A tryptophan, its broad indole ring offered from a β-strand, is the most distinctive residue at this site on the DUF3168 domain-containing protein from Rhizorhabdus. The rest of the site is mostly strand too, mixing hydrophobic side chains with arginines and acids.

The target sequence: MEEWLRAKMLASAGITAIAGNHVDWGLRPAGDQMPGIGLTVISNPLARRMTGKPTWRDARVQADCWATTPGEAIRLGRAIEDQFEGLRETVDGKKYRVFVIDADGKTEPDAARIAHRAQVDLRISYQV

The starting binder, a 77-residue minibinder: LEFLRRRLDAGVDPDIFYNQAKRYDRRLFRRYKRERERNRERGRGRDREREREIDREYEREVRQLDRVYIEFLERYF

This is the structural model for those sequences.
Amino acid sequence: MEEWLRAKMLASAGITAIAGNHVDWGLRPAGDQMPGIGLTVISNPLARRMTGKPTWRDARVQADCWATTPGEAIRLGRAIEDQFEGLRETVDGKKYRVFVIDADGKTEPDAARIAHRAQVDLRISYQV
Amino acid sequence: LEFLRRRLDAGVDPDIFYNQAKRYDRRLFRRYKRERERNRERGRGRDREREREIDREYEREVRQLDRVYIEFLERYF
């Protein structure tokens, strides 16, 4: 799921027009490579029964959209929403279904430099 | 959560269920974020134990929602 999500973001014209290739998993200090996206898994529970059919998993991923202006951070967040809300995709016979849980345009000042953050939270349901 | 379970068992329209599940997921997540933020504004020592309680409750609720939602996906997709 993690590699699929990053690859999908890097293939998105709307996202890469703002963030380029700066899409990474893990914590990003404010003001590192900006504009950029930091991805964090918030929840990915494994509790389900095996039935002999393809099994679905759910992940909740937070995308932090960092930029030097509030408008750019918000636009990057909107590009993620536009790409992923209601997305249905099949890769190698396995289905992915995504919706946006929440989108929040908060600004978080960095002590070393001005950095702005917009958060977009995704629920990603995928077959394993 | 129990209302989602009842609707799934009753065979409600998949689009209706999807939107209801989405709204519930958002409510859980927003409450979790508010509780985490409120706890961060307090003191340090008590904050860590309370933070674990907030995380545990959220994870419990998410696991329950995911079981129902995965059954939905398996039934309709």
């Amino acid at each position: 799921m993690e590699e699929w999500l990053r690859a999908k973001m890097l293939a998105s014209a709307g996202i890469t027009a703002i963030a380029g290739n700066h899409v990474d998993w893990g914590l990003r200090p404010a003001g590192d490579q900006m504009p950029g996206i930091g991805l964090t898994v918030i929840s990915n529970p494994l509790a389900r029964r095996m039935t002999g059919k393809p099994t679905w998993r759910d992940a909740r991923v937070q995308a932090d959209c960092w930029a030097t202006t509030p408008g750019e951070a918000i636009r990057l967040g909107r590009a993620i929403e536009d790409q992923f809300e209601g997305l249905r995709e099949t890769v190698d016979g396995k289905k992915y279904r995504v919706f946006v849980i929440d989108a929040d345009g908060k600004t978080e000042p960095d002590a070393a430099r001005i950095a702005h953050r917009a958060q977009v939270d995704l629920r990603i349901s995928y077959q394993v | 959560l129990e209302f989602l379970r009842r609707r799934l068992d009753a065979g409600v329209d998949p689009d209706i269920f999807y939107n209801q599940a989405k709204r519930y997921d958002r409510r859980l997540f927003r409450r979790y974020k508010r509780e985490r933020e409120r706890n961060r504004e307090r003191g340090r020592g008590r904050d860590r134990e309370r933070e674990r309680e907030i995380d545990r409750e959220y994870e419990r609720e998410v696991r329950q929602l995911d079981r129902v939602y995965i059954e939905f996906l398996e039934r309709y997709f």

All structures and outcomes here are computed by a predictive model, and none is measured.

The binder's helix 2 lies along the target's F99, I101 and D102, while helix 3 passes the target's P45, D58 and W56. Both helices reach the target's R60 and R123. Each mutant is built on the best design so far, called the parent, and compared with it. Substitutions always refer to the binder.

Adding D25E+F29D should make binding much weaker. In the parent's helix 2, D25 forms salt bridges with the target's R60 and R123, and F29 rests against its I101, D102 and D121. The model cannot place the mutant reliably. An aspartate facing two target acids is a plausible cause, though the longer acid at 25 may contribute.

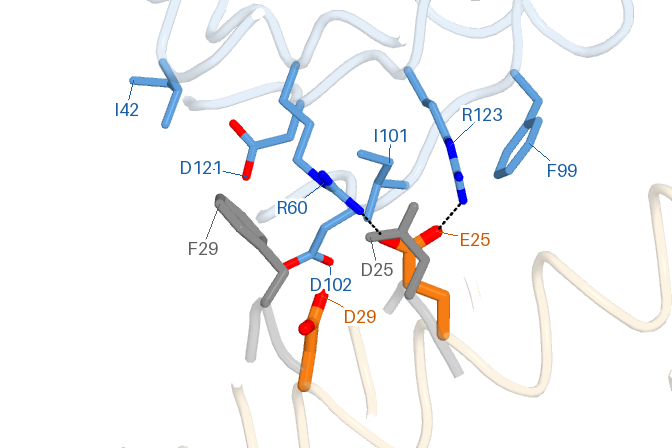
D25E+F29D near the target's R60, I101, D121 and R123, with old side chains gray, new ones orange and target residues blue. The close-ups each come from a single predicted structure, whose polar contacts are dashed; only those that persist from model to model count as bonds in the text.

From what the model says, F29L likely enhances binding. Leucine keeps contact with the target's I101 and D121, leaves D102 and reaches I42. The binder's K33 also gains a hydrogen bond to the target's Q119 and a salt bridge to D121. A smaller hydrophobe may let the helix settle better. This mutant becomes the parent.

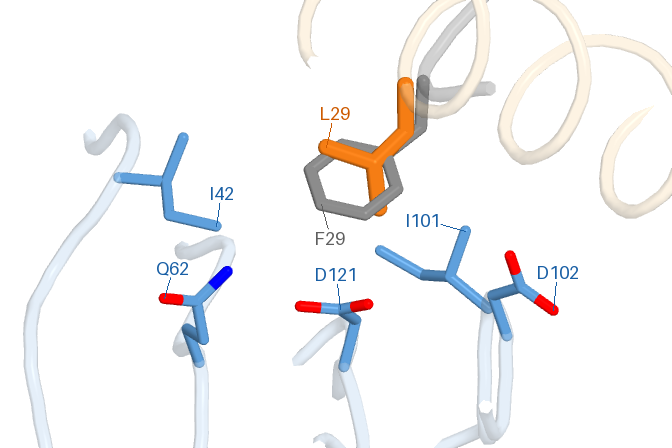
F29L with the target's I42, I101, D102 and D121.

For R30Y+Y69W, predicted target engagement is reduced. On helix 2, the binder's R30 gives up its salt bridge to the target's D102, and tyrosine finds no lasting partner. On helix 3, W69 keeps the old contacts with the target's F99 and R123 and adds a hydrogen bond to S125. The lost charge pair may outweigh that gain.

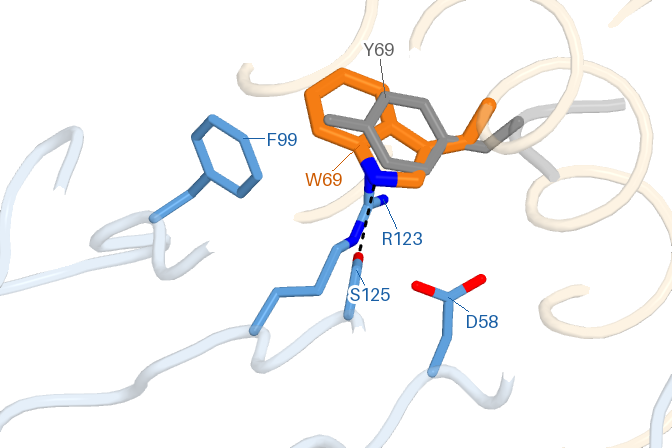
Y69W with the target's F99, R123 and S125.

Introduce K33Y and you get a predicted decline in binding. On helix 2, tyrosine hydrogen-bonds to the target's Q62, Q119 and D121, where lysine had a hydrogen bond to Q119 and a salt bridge to D121. The new contacts look attractive and do not readily explain the decline, so the parent keeps its lysine.

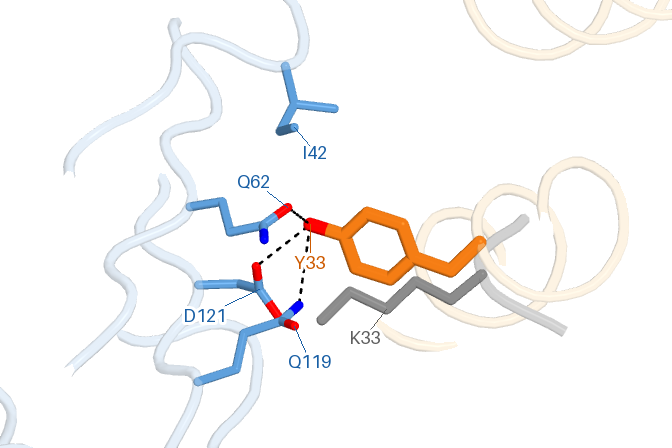
K33Y with the target's Q62, Q119 and D121.

With K22V+K33H, binding should be far weaker. The parent's K22, on helix 2, pairs with the target's E85 and lies against F99, while its K33 pairs with the target's D121. Valine is uncharged and histidine largely so, which probably costs both salt bridges, and no dependable complex emerges.

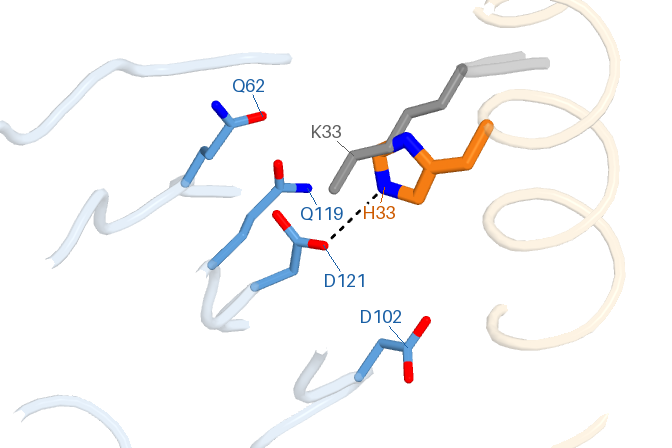
K33H with the target's Q62, Q119 and D121.

The model suggests that D25S+R26I greatly diminishes binding. Serine lacks the charge that draws the binder's D25 to the target's R60 and R123. Next door, isoleucine cannot reproduce the hydrogen bond from the binder's R26 to the backbone of target I101. The mutant's position is uncertain, and either loss could be responsible.

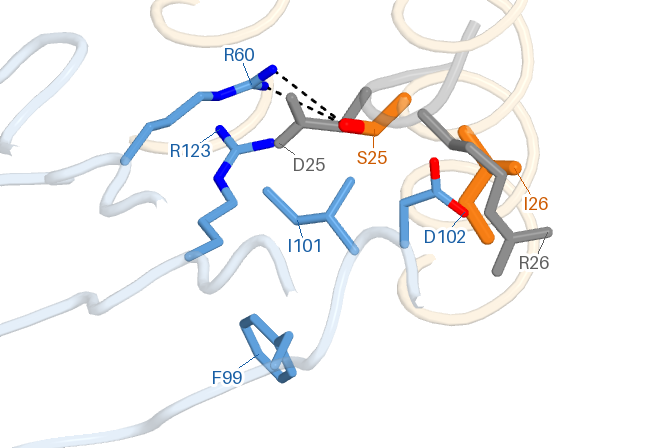
D25S+R26I with the target's R60, I101, D102 and R123.

Predicted engagement with V62E is lower than the parent's. This helix 3 valine touches the target's R60. Glutamate makes a salt bridge there, hydrogen-bonds to the target's S43 and meets P45. Across on helix 2, however, R26 loses its bond to the target backbone and K22 leaves the target's F99. A local gain may be paid for elsewhere.

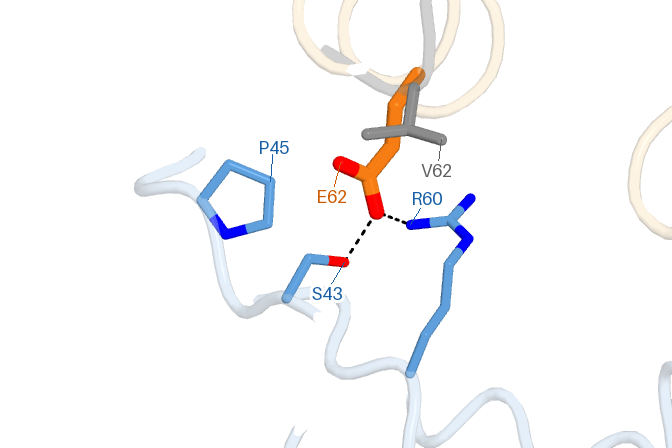
V62E with the target's S43, P45 and R60.

Introduce R26Q+R30L and expected binding falls steeply. These helix 2 arginines both meet the target's acidic D102, R30 through a salt bridge, and R26 also bonds to the backbone of target I101. The model finds no convincing placement without them, perhaps because neutral side chains complement this patch poorly.

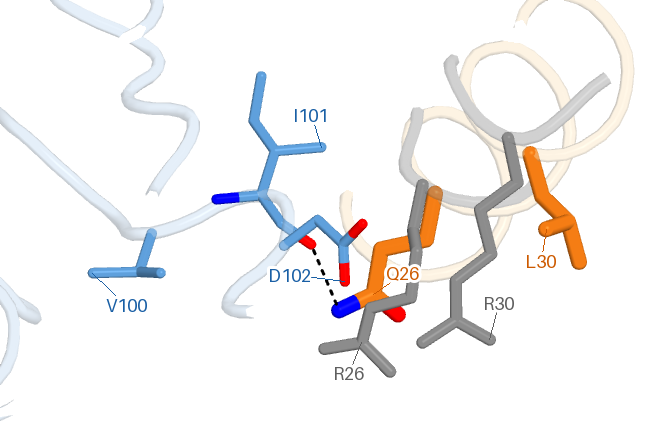
R26Q+R30L with the target's V100, I101 and D102.

Adding D66E+R67L should weaken binding severely. On helix 3, D66 bridges to the target's R60 and R123 but sits close to its like-charged D58, and the binder's R67 lies against the target's R48. Leucine removes one apparent repulsion and glutamate preserves the charge, yet no reliable complex forms. The old contacts offer no clear explanation.

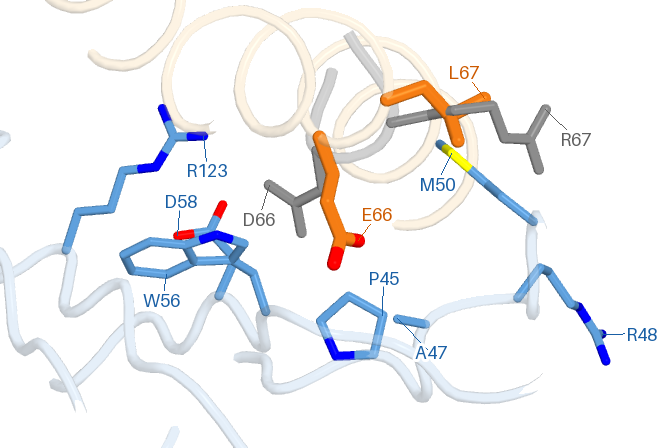
D66E+R67L with the target's R48, D58 and R123.

According to the model, L65S+D66F likely diminishes binding. Position 65 on helix 3 only grazes the target, as leucine or as serine. Phenylalanine at 66 spreads over the target's A47, W56, R57 and D58 but abandons the salt bridges to R60 and R123. The added packing may be a poor trade for those polar links.

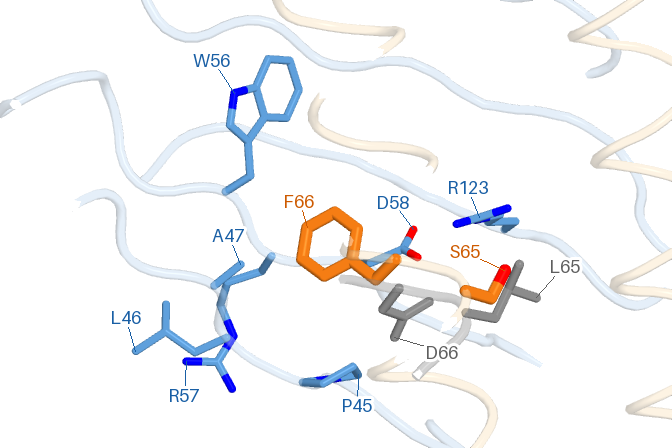
L65S+D66F with the target's A47, W56, D58 and R123.

For R26V, predicted engagement is sharply reduced, and the binder's placement becomes uncertain. Here the substitution stands alone, so the loss belongs to position 26. Valine cannot hydrogen-bond through its side chain to the backbone of target I101, and it favors helices less than arginine does. The arginine appears to be an anchor.

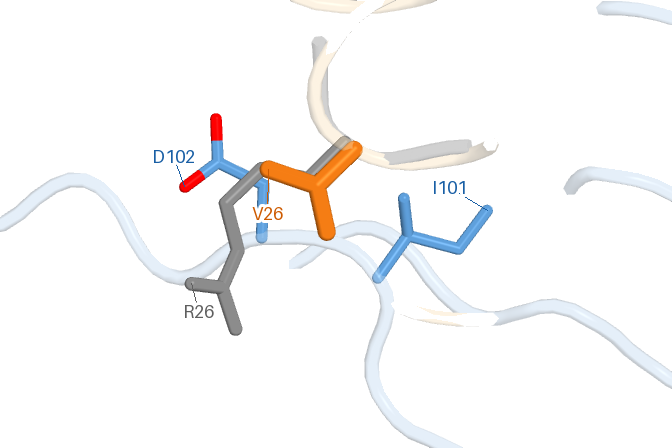
R26V with the target's I101 and D102.

Introduce K33Y+D66N and the prediction is an improvement in binding. Y33 again hydrogen-bonds to the target's Q62, Q119 and D121. N66 holds the target's R60 and R123 by hydrogen bonds, with no negative charge beside its D58. K33Y alone fared worse on this same parent, so D66N makes the difference, probably by easing repulsion while staying short and polar. Both substitutions pass into the new parent.

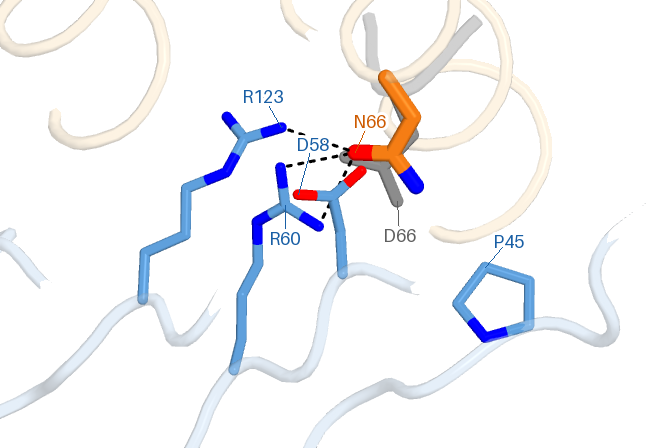
D66N with the target's D58, R60 and R123.

Adding Y33K+V62R should make binding weaker. Lysine recovers the salt bridge to the target's D121 but loses tyrosine's hydrogen bonds to Q62 and Q119. Arginine at 62 brings positive charge near the target's R60 and R123, and the binder's D25 loses its bridge to that R60. Repulsion is a likely contributor, though the reversion may matter too.

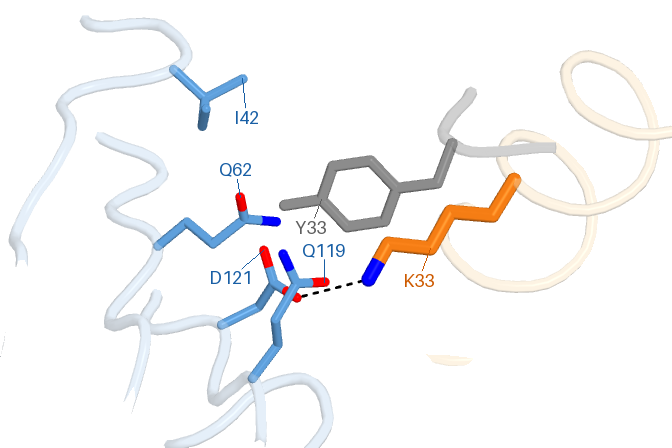
Y33K with the target's Q62, Q119 and D121.

From what the model says, R26K+Y69M likely diminishes binding a great deal. Lysine forms a salt bridge with the target's D102 but drops the backbone bond to I101. Methionine keeps tyrosine's contact with the target's R123 but misses F99, as the binder's K22 and D25 now do too. Charge alone may not suffice at 26, although the lost ring at 69 could share the blame.

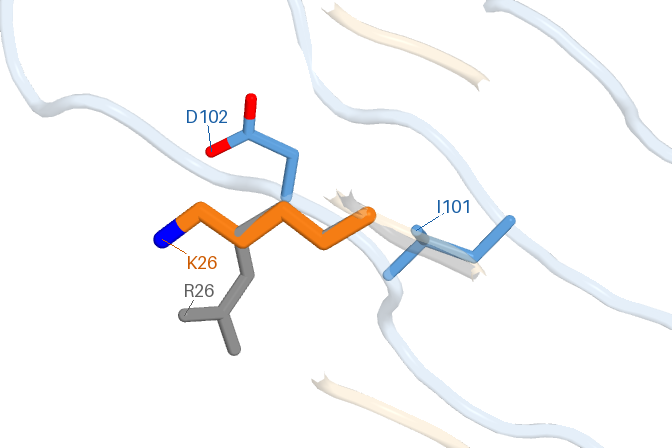
R26K with the target's I101 and D102.

Predicted engagement with E59M falls below the parent's. The binder's E59, on helix 3, hydrogen-bonds to the target's S43, whereas methionine simply leans on S43 and P45. This suggests that a polar partner suits the serine better than extra hydrophobic contact does.

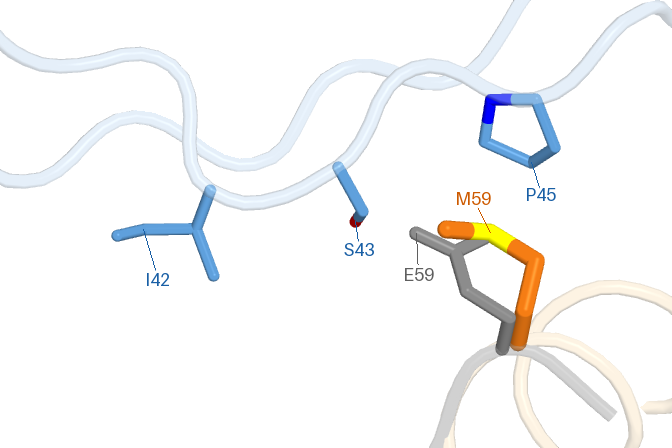
E59M with the target's S43 and P45.

Introduce R26F+E59P and you get a large predicted decline, with no trustworthy arrangement of the two chains. Phenylalanine cannot supply arginine's bond to the backbone of target I101. Proline cannot supply glutamate's bond to the target's S43, and it may also distort helix 3.

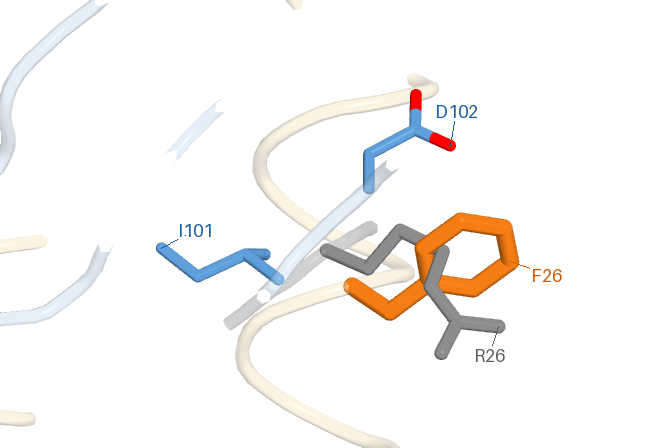
R26F with the target's I101 and D102.

With K22W+V62Q, binding should be much weaker. Tryptophan might seem a good neighbor for the target's F99, but it cannot replace lysine's salt bridge to E85. Glutamine puts a longer, polar group where valine touches the target's R60. The model cannot settle on a complex, so the two effects remain entangled.

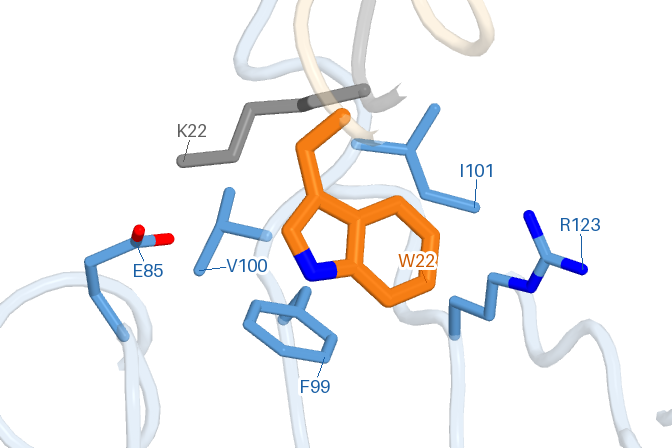
K22W with the target's E85 and F99.

The model indicates that K22D+R26N greatly diminishes binding, again leaving the placement in doubt. Aspartate turns the attraction to the target's E85 into probable repulsion. Asparagine can donate hydrogen bonds, but is likely too short to reach the backbone of target I101 as arginine does.

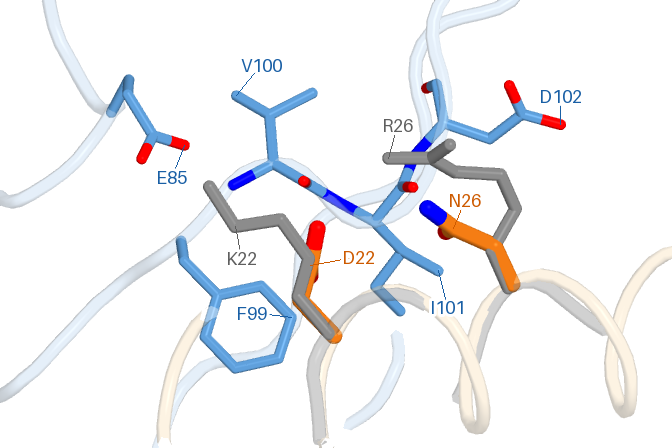
K22D+R26N, laid onto the parent's pose, with the target's E85, I101 and D102.

For L65D+I70R, predicted engagement is improved. Leucine at 65 hardly reaches the target's R60 and R123, whereas aspartate forms salt bridges with both. Further along helix 3, arginine lies against the target's W56, as isoleucine did. The new charge pairing is the more evident explanation, but neither substitution is tested alone. Both are kept.

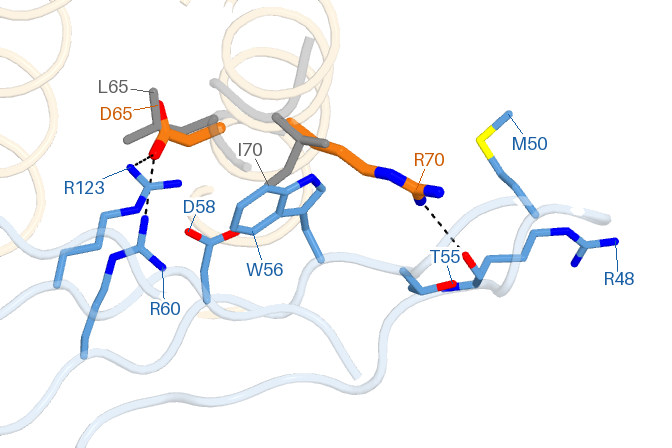
L65D+I70R with the target's W56, R60 and R123.

This mutant is the best design overall, carrying F29L+K33Y+L65D+D66N+I70R. Its modelled interface is confident, and it is predicted to bind far better than the starting design.

The final sequence: LEFLRRRLDAGVDPDIFYNQAKRYDRRLLRRYYRERERNRERGRGRDREREREIDREYEREVRQDNRVYREFLERYF

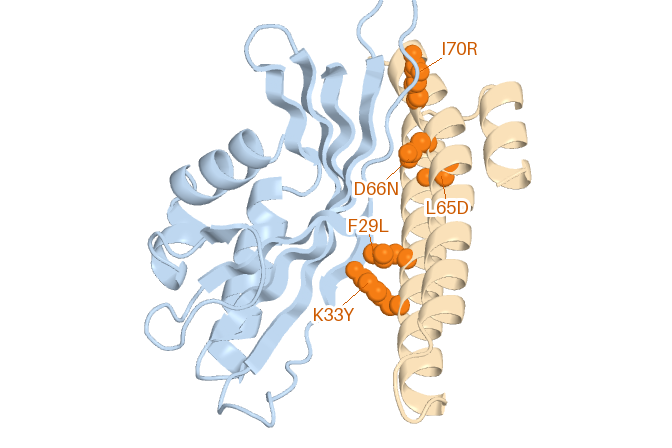
The whole final complex, with the target pale blue, the binder pale orange and side chains that differ from the start as orange spheres.

On helix 2, the predictions most strongly favor arginine at 26, bonded to the backbone of target I101. Every mutant lacking it fares far worse, although only R26V isolates the position. They also favor keeping K22 opposite the target's E85 and R30 opposite its D102, on evidence from paired substitutions. Leucine is preferred to phenylalanine at 29, against the target's I101. Tyrosine at 33 serves the target's Q62, Q119 and D121, but appears in an improved design only alongside N66.

At the target's R60 and R123, the predictions favor short polar partners: aspartates at binder positions 25 and 65, and neutral asparagine at 66, where the target's D58 is close. Valine at 62 and a hydrogen-bonding glutamate at 59 are worth retaining. The binder's Y18 and Y69 cover the target's F99, while R70, L73 and E74 lie against its W56.

The predictions argue against acids facing the target's acids, positive charge beside its central arginines, and hydrophobes in place of established polar links. They also caution against judging a substitution by its new contacts alone, since several mutants gain contacts and still fall behind their parent.